# A nanobody against a Flavobacterium TonB-like protein

The nanobody covers a surface of the Flavobacterium TonB-like protein where a helix, presenting tyrosines and an arginine, lies beside an exposed strand edge. CDR3 pairs with the strand and reaches across to the helix, which also meets CDR1, CDR2 and the framework.

Target sequence: MKKLIFFILLFSVTFGQNKKEVTKEEKIYNQNELDETAHYIDGKDLLYAKIYRNYKNPTALEKNDITRCSIAISFTIEKNGKISNLKSIRDCGLGSGEEAIRVLKSIKGWKPGRIKNKAVRSSYIISIHLRNLE

Starting nanobody: QVQLVESGGGSVQAGGSLRLSCAASGVTSSINDMGWFRQAPGKQREFVAAIRWKSGNTYYADSVKGRFTITRDNAKNTMYLQMDSLKPEDTAVYYCNAFRIDEDLWLYFYWGQGTQVTVSS

Folding the sequences together gives this model.
């Protein structure tokens, strides 16, 4: 009887530890809250040139003669310059948002935003307005 | 409006060389980059090389780095692709491309008609 009670208490402790480990996350700041904004190290022109070189127009857009597409992707720029939490806010469907996310995931060289000279996590939105895709 | 005209494609044996040319005309003062893409049968179009028009900085796909050289002649508004050590897998239609970005971040792509490159083993 005393051994059974000890076994139940062990399960409770383990479960409680796992809940605590999952619940904490550092704040994600908006760009307007930063002393220094997050940005791509080589500037916008080179960022968009990288996007252009790697963006593959989805076959379904081609088959439907869609030659213009406005895409907006949100993501987190982490304290170490990696990006996460990529999601499409606006796209043309037919794989256009997914392709933009694939291309953005391949781009390195983000600089984190800063508050009082310390790197912080921040939310970033990129707009990609494509014309004459073919 | 930008117009692009490719030339210099053809057939060559593996290990050989070809030089492609692309002449740009029309409203060319706002071009950011010019480059080459290629498309093999049954494959998606892929990036080959680009040059930043003002700075002259060059960029290459990993598959062609060290074998292909992109250059420009600003006086003629012409871009060149020197292709050395050609392999059968380089067989494709090669498209000249120009890229412009405007103040509202619209990305404009201008395409040539393409030129065939065939590399025999």
């Amino acid at each position: 009887m005393k051994k059974l009670i000890f076994f139940i208490l062990l399960f409770s402790v383990t479960f409680g530890q796992n809940k605590k480990e999952v619940t904490k996350e550092e704040k994600i700041y908006n760009q307007n809250e930063l002393d220094e904004t997050a940005h791509y190290i080589d500037g916008k022109d080179l960022l968009y040139a990288k996007i252009y070189r790697n963006y593959k127009n989805p076959t379904a857009l081609e088959k439907n003669d869609i030659t213009r597409c406005s895409i907006a992707i949100s993501f987190t720029i982490e304290k170490n310059g990696k990006i996460s939490n990529l999601k499409s806010i606006r796209d043309c469907g037919l794989g256009s948002g997914e392709e933009a996310i694939r291309v953005l995931k391949s781009i390195k060289g983000w600089k984190p935003g800063r508050i009082k000279n310390k790197a912080v996590r921040s939310s970033y939105i990129i707009s990609i307005h494509l014309r004459n895709l073919e | 409006q930008v117009q692009l005209v490719e030339s210099g494609g053809g057939s060559v044996q593996a290990g050989g060389s070809l030089r492609l040319s692309c002449a740009a005309s029309g409203v060319t003062s706002s071009i950011n980059d010019m480059g080459w893409f290629r498309q093999a049968p049954g494959k998606q179009r892929e990036f080959v090389a680009a040059i930043r028009w003002k700075s002259g900085n060059t960029y290459y796909a990993d598959s062609v780095k060290g074998r292909f050289t992109i250059t420009r002649d600003n006086a003629k508004n012409t871009m060149y692709l020197q292709m050395d050590s050609l392999k059968p897998e380089d067989t494709a239609v090669y498209y000249c491309n120009a890229f412009r970005i405007d103040e509202d971040l619209w990305l404009y792509f201008y395409w040539g008609q393409g030129t065939q490159v065939t590399v025999s083993s």

Every structure and every gain or loss described here is a computational estimate rather than a measurement. Numbering is sequential along each chain, and residues belong to the nanobody unless marked as the target's. Each design is built on and compared with the working design, the best so far.

## 1. Arg52 to Tyr, Phe109 to Gln

These replacements are predicted to destabilize the complex greatly. In the starting nanobody, CDR2's Arg52 rests on target Leu46, while CDR3's Phe109 spans helix and strand through target Tyr52, Leu130 and Leu133. Polar glutamine may suit that largely hydrophobic patch poorly, but the variant has no reliable placement to inspect.

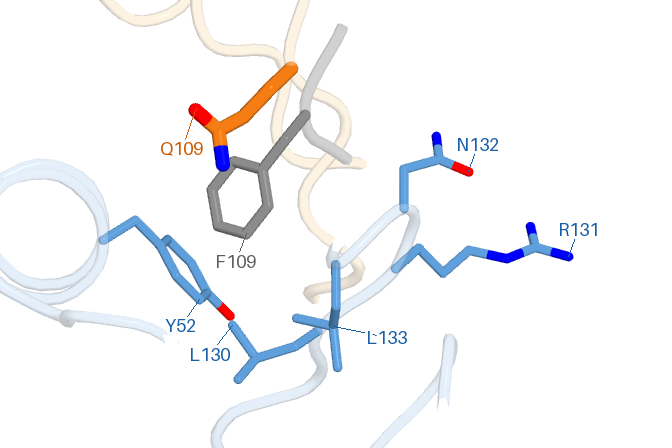
Phe109 to Gln near target Tyr52 and Leu130 through Leu133, with the old side chain gray, the new one orange and target residues blue. Each close-up shows one of several predicted models, with close polar atoms joined by dashes; the discussion ignores those that don't recur across predictions.

## 2. Tyr59 to Gln, Phe99 to Leu, Asp104 to Asn

A large destabilization is predicted. Tyr59 in CDR2 lies against target Arg53, Phe99 in CDR3 covers target Tyr48, Ala49 and Tyr52, and Asp104 only grazes target His129. Removing aromatic faces from the helix could be costly, although the new contacts are too uncertain to tell.

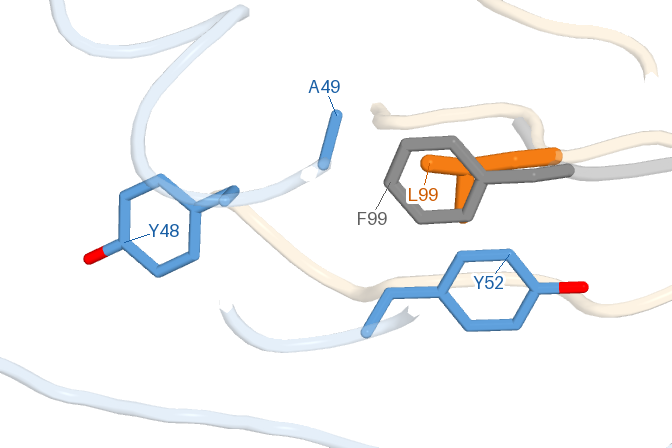
Phe99 to Leu beside target Tyr48, Ala49 and Tyr52.

## 3. Arg52 to Lys, Leu105 to Pro, Phe109 to Asp

This set is predicted to destabilize the complex severely. No dependable arrangement emerges, so the reasons are inferred. Proline restricts the CDR3 backbone where Leu105 meets target Tyr48, and aspartate puts a charge where a ring lay against target Leu130. Lysine at least preserves the charge at 52.

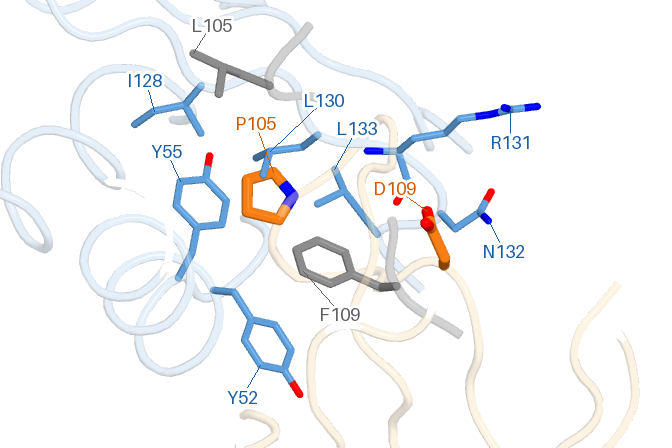
Phe109 to Asp and Leu105 to Pro, overlaid on the earlier pose, with target Tyr52, Tyr55, Ile128 and Leu130 through Leu133.

## 4. Arg52 to Trp, Trp106 to Leu, Phe109 to Tyr

The prediction is a far less stable complex. Trp106 in CDR3 spreads over target Arg68, His129 and Leu130, an area leucine may struggle to cover. Tyrosine keeps the ring at 109 but adds a hydroxyl that needs a partner. With the variant's position unresolved, the loss cannot be apportioned.

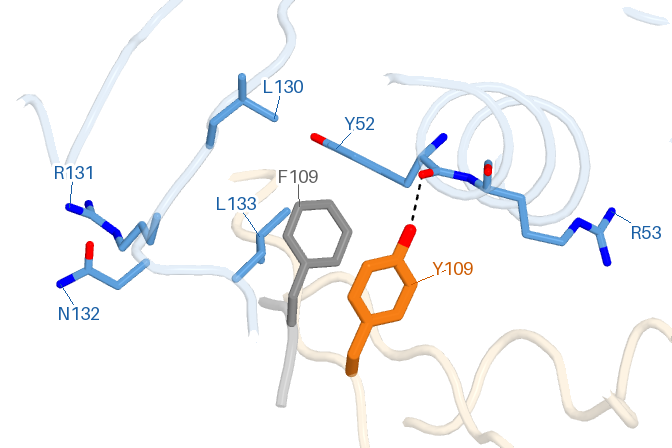
Phe109 to Tyr among target Tyr52, Arg53 and Leu130 through Leu133.

## 5. Ala50 to Trp, Arg52 to Trp, Phe109 to Ser

Together these are predicted to destabilize the complex strongly. Ala50 in CDR2 just brushes target Arg53, so tryptophans here and at 52 might crowd the helix. Serine also gives up most of the packing surface at 109. No trustworthy geometry is available to check either idea.

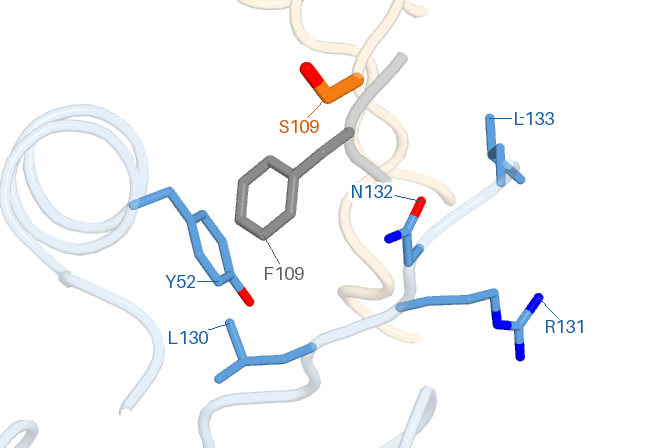
Phe109 to Ser facing target Tyr52 and Leu130 through Leu133.

## 6. Phe99 to Val, Phe109 to Ser

Predicted stability falls sharply. Both phenylalanines touch target Tyr52, and shrinking them together may leave it poorly covered, though the variant cannot be placed with confidence. Serine at 109 is shared with design 5, so valine's own effect is unclear.

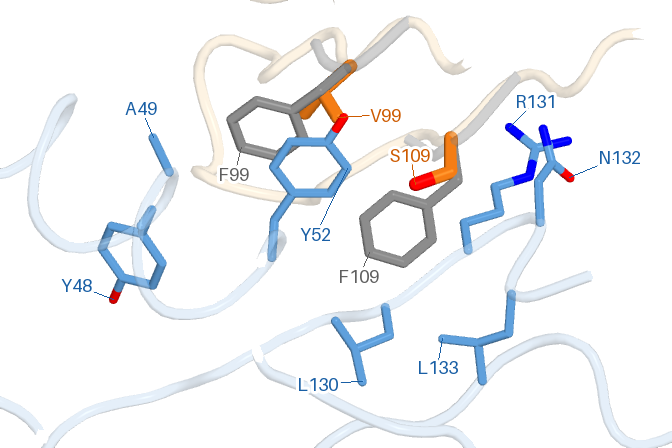
Phe109 to Ser and Phe99 to Val, overlaid on the earlier pose, with target Tyr48, Ala49, Tyr52 and Leu130 through Leu133.

## 7. Leu105 to Phe, Leu107 to Ile

This pair is predicted to destabilize the complex greatly, leaving the starting nanobody as the working design. Both leucines contact target Tyr48. Leu107 also meets target Leu130 and pairs its backbone with target His129 and Arg131. The replacements stay hydrophobic, and without a reliable structure the contacts do not explain the loss.

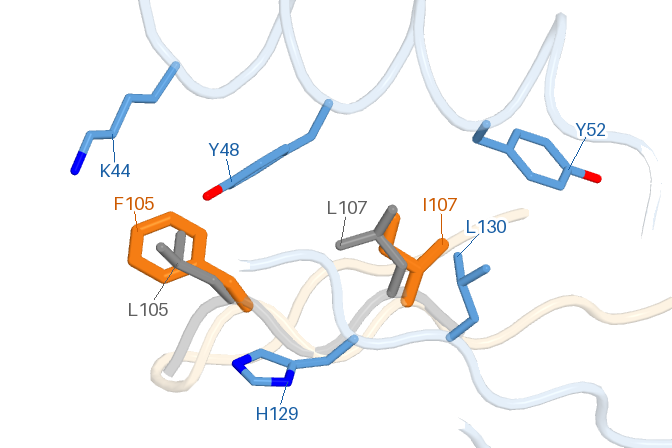
Leu107 to Ile and Leu105 to Phe near target Lys44, Tyr48, Tyr52, His129 and Leu130.

## 8. Phe99 to Val, Ile101 to Leu

This pair is predicted to stabilize the complex greatly and enters the working design. Val99 keeps the contact with target Tyr52 but releases target Tyr48 and Ala49, while Leu101 touches target Tyr48 as isoleucine did.

Nearby, Asp33 in CDR1 takes over from Asn97 in hydrogen bonding and packing with target Tyr52, and framework Gln44 gains a hydrogen bond to the backbone of target Asn57. Less bulk at 99 may let the nanobody settle better, but neither replacement is tested alone.

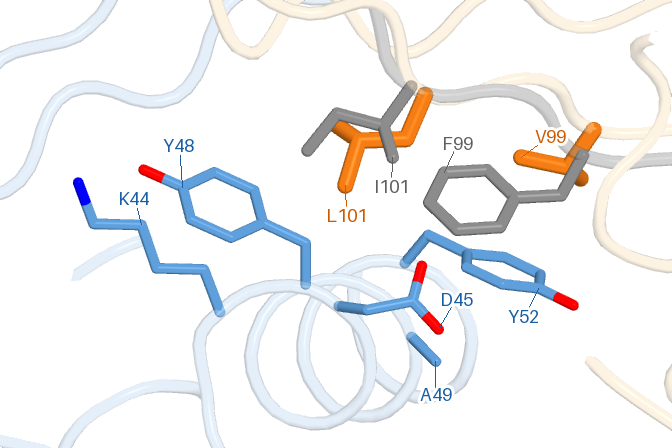
Phe99 to Val and Ile101 to Leu against target Lys44, Asp45, Tyr48, Ala49 and Tyr52.

## 9. Asp33 to Glu, Val99 to Phe, Tyr108 to Asp

The combination is predicted to destabilize the complex. Glu33 forms a salt bridge with target Arg53, leaving target Tyr52 to Asn97, and Phe99 regains target Ala49. Asp108 trades packing on target Arg131 and Leu133 for a salt bridge with that arginine, which positively charged Arg100 now also approaches. Target Leu133 loses its backbone bond to Phe109 and its contact with Tyr110, suggesting that the salt bridges cannot compensate for a loosened strand.

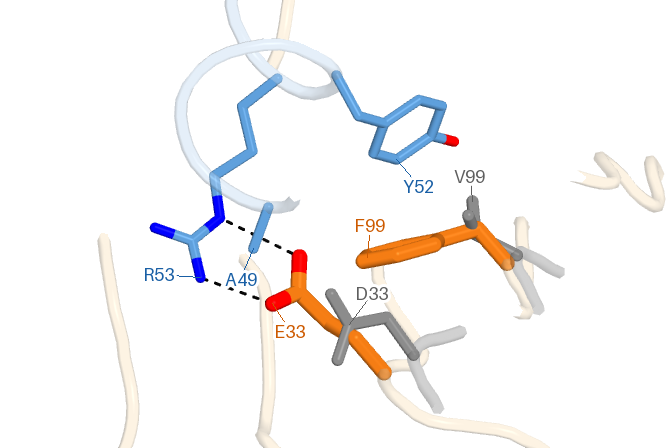
Asp33 to Glu and Val99 to Phe beside target Ala49, Tyr52 and Arg53.

## 10. Tyr108 to Ser, Phe109 to Ile

A large loss of stability is predicted. In the working design, Tyr108 lies across target Arg131 and Leu133 while the backbone of Phe109 bonds to both. Smaller side chains may undermine this pairing, although the new arrangement is uncertain.

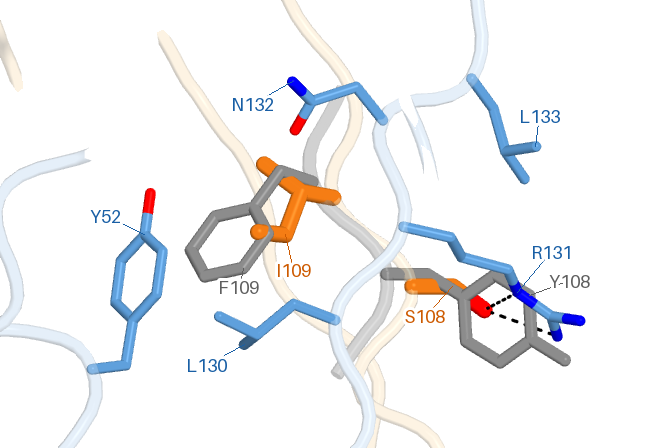
Phe109 to Ile and Tyr108 to Ser with target Tyr52 and Leu130 through Leu133.

## 11. Leu107 to Ile, Phe109 to Met

These replacements are predicted to stabilize the complex, and both are carried forward. Ile107 retains leucine's contacts with target Tyr48, Tyr52 and Leu130. Met109 keeps target Tyr52 and Asn132 but loses target Leu130, and framework Phe37 leaves target Tyr52. Backbone pairing is intact.

The contacts do not explain the gain, though flexible methionine may fit more comfortably. Ile107 also appears in design 7, so the accompanying residues seem to matter.

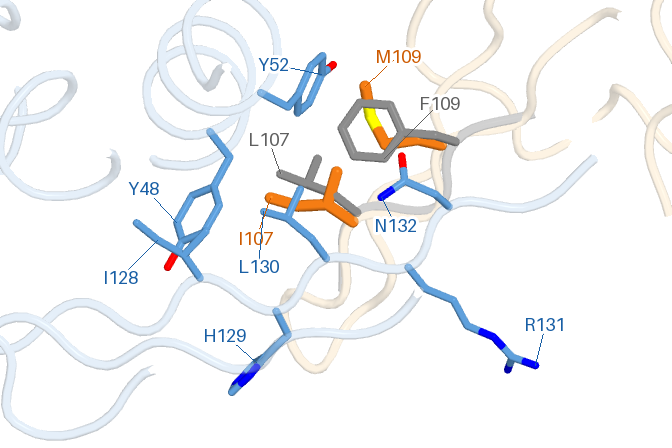
Leu107 to Ile and Phe109 to Met with target Tyr48, Tyr52 and Ile128 through Asn132.

## 12. Tyr108 to Asp, Met109 to Leu

The complex is predicted to be strongly destabilized. Leu109 reproduces methionine's contacts, and Asp108 still touches target Leu133 while exchanging packing on target Arg131 for a salt bridge. Elsewhere, Leu101 loses target Tyr48 and Trp106 loses target Arg68. As in design 9, a charge pair may be a poor substitute for a ring lying along the arginine.

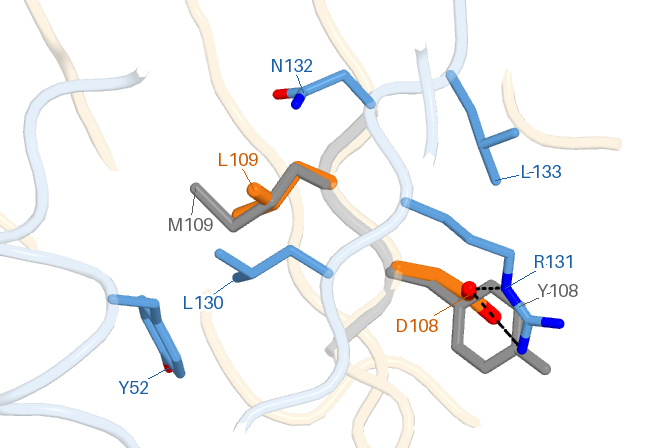
Met109 to Leu and Tyr108 to Asp near target Tyr52 and Leu130 through Leu133.

## 13. Tyr59 to Asp, Trp106 to Asp, Tyr110 to Phe

This design is predicted to destabilize the complex. Asp59 swaps packing on target Arg53 for a salt bridge, while Asp33 loses its own bridge to that residue. Asp106 hydrogen bonds to target Ser127 and His129 but lacks tryptophan's reach to target Arg68 and Arg131. The ring at 110 moves from target Leu133 to target Arg131.

The whole nanobody shifts, gaining framework contacts such as a salt bridge from Arg45 to target Glu62. These polar gains apparently fail to offset the losses.

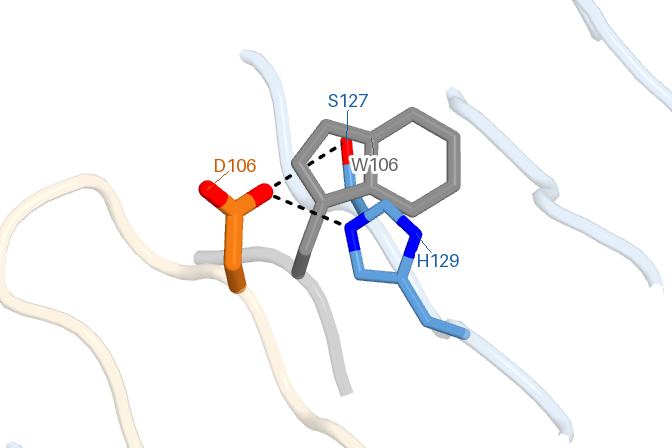
Trp106 to Asp near target Ser127 and His129, with the old nanobody overlaid on the new pose.

## 14. Asp33 to Glu, Tyr59 to Val, Leu105 to Tyr

Stabilization is predicted, and all three replacements join the working design. Glu33 preserves aspartate's hydrogen bond to target Tyr52 and salt bridge with target Arg53, which Val59 still touches. Tyr105 extends beyond target Tyr48 to target Lys44 and Asp45. Leu101 gains target Tyr52, while Trp106 loses target Arg68. Broader coverage of the helix is a plausible cause, though no single replacement can be credited.

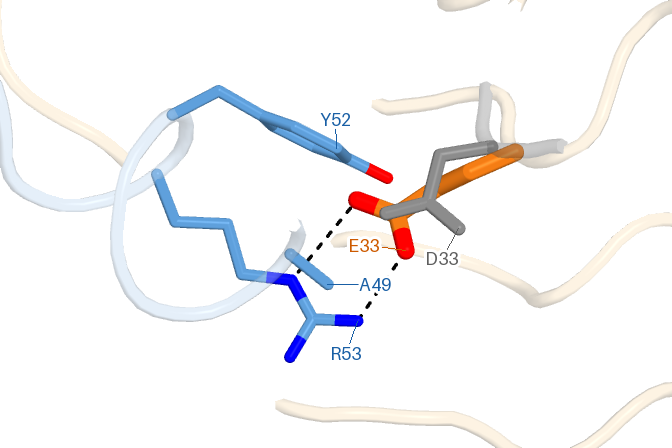
Asp33 to Glu facing target Ala49, Tyr52 and Arg53.

## 15. Leu101 to Trp, Ile107 to Leu

The pair is predicted to destabilize the complex severely. Trp101 packs and hydrogen bonds with target Asp45, abandoning target Tyr48 and Tyr52. Leu107 keeps the backbone pairing but also leaves target Tyr52, which loses its hydrogen bond from the nanobody's Arg52. New contacts from Phe37 to that tyrosine and from Met109 to target Leu130 seem insufficient.

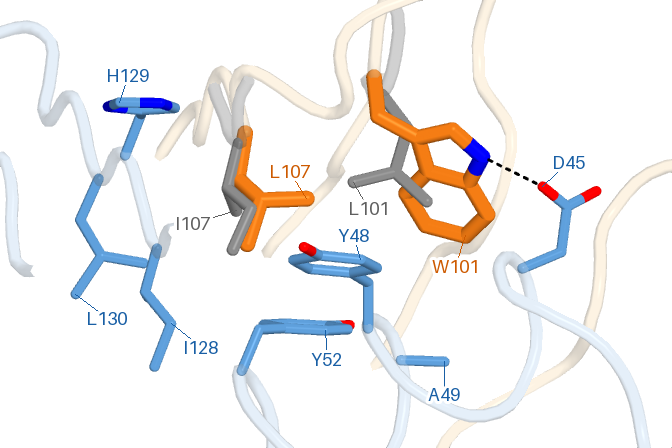
Ile107 to Leu and Leu101 to Trp with target Asp45, Tyr48, Ala49, Tyr52 and Ile128 through Leu130.

## 16. Leu101 to Val, Ile107 to Phe, Tyr110 to Phe

Predicted stability drops steeply. The shorter Val101 loses target Tyr48 and scarcely reaches target Tyr52. Phe107 keeps isoleucine's partners, and Phe110 stays on target Leu133. A gap at 101 is the most visible explanation, although the larger ring at 107 could also strain the fit.

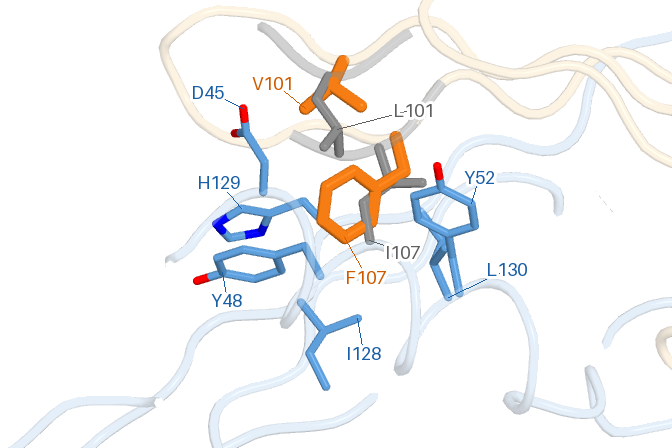
Ile107 to Phe and Leu101 to Val among target Asp45, Tyr48, Tyr52 and Ile128 through Leu130.

## 17. Tyr105 to Arg, Ile107 to Asn

These are predicted to destabilize the complex greatly. Asparagine brings a polar amide where isoleucine sits among target Tyr48, Tyr52 and Leu130. Arginine removes a ring from the helix and could be repelled by target Lys44, despite neighboring target Asp45. Both readings are tentative because no convincing placement is found.

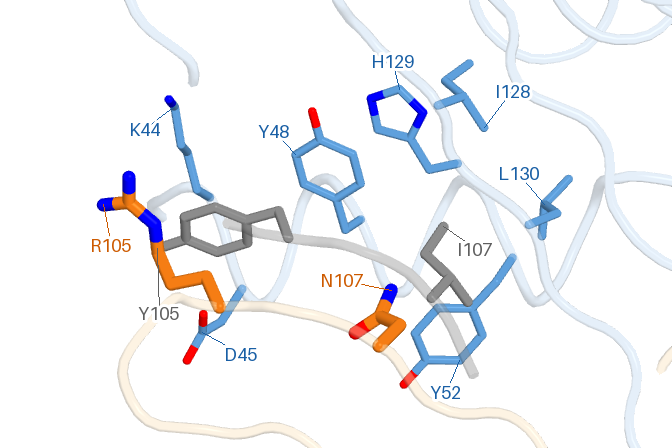
Ile107 to Asn and Tyr105 to Arg, overlaid on the earlier pose, with target Lys44, Asp45, Tyr48, Tyr52 and Ile128 through Leu130.

## 18. Val59 to Met, Leu101 to Phe

A less stable complex is predicted, so the working design stands. Met59 remains on target Arg53, and Phe101 adds target Asp45 to leucine's contacts. However, Phe37 loses target Arg53, and Arg52 loses its hydrogen bond to target Tyr52. That bond also disappears in design 15, hinting that a ring at 101 disturbs its surroundings.

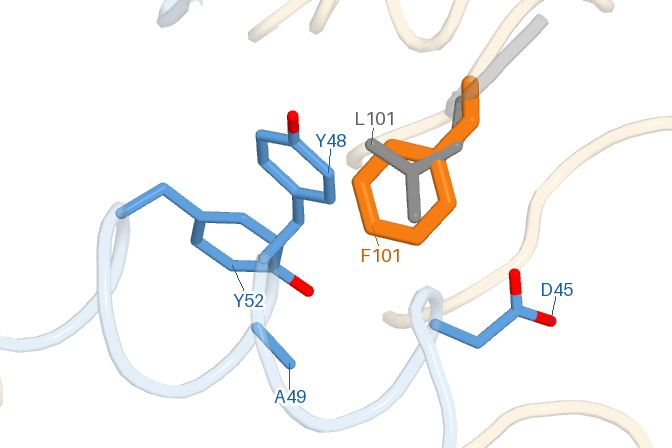
Leu101 to Phe beside target Asp45, Tyr48, Ala49 and Tyr52.

## The resulting nanobody

Design 14 is the best overall and is predicted to form a far more stable complex than the start. It carries Val99 and Leu101 from design 8, Ile107 and Met109 from design 11, and its own Glu33, Val59 and Tyr105.

Final sequence: QVQLVESGGGSVQAGGSLRLSCAASGVTSSINEMGWFRQAPGKQREFVAAIRWKSGNTVYADSVKGRFTITRDNAKNTMYLQMDSLKPEDTAVYYCNAVRLDEDYWIYMYWGQGTQVTVSS

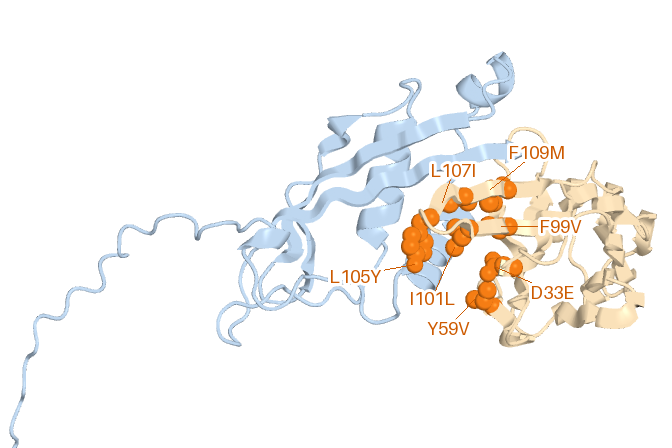
The whole final complex, with the target pale blue, the nanobody pale orange and side chains that differ from the start as orange spheres.

## What this target wants

The predictions favor a CDR3 whose backbone pairs with target His129, Arg131 and Leu133 through positions 107 and 109, extended by framework Trp111. Along this strand they favor aromatics at 106, 108 and 110.

Around target Tyr48 and Tyr52, the favored side chains are hydrophobic and closely sized: small valine at 99, leucine at 101, isoleucine at 107 and flexible methionine at 109. Tyrosine at 105 covers more of the helix. An acid at 33 can engage both target Tyr52 and Arg53, while Phe37, Phe47 and Val59 pack against that arginine.

Because replacements always come in groups, these preferences remain inferences. The predictions argue against polar side chains at 107 or 109, shortening 101 or giving it a ring, and trading aromatic packing at 106 or 108 for an aspartate's polar bonds.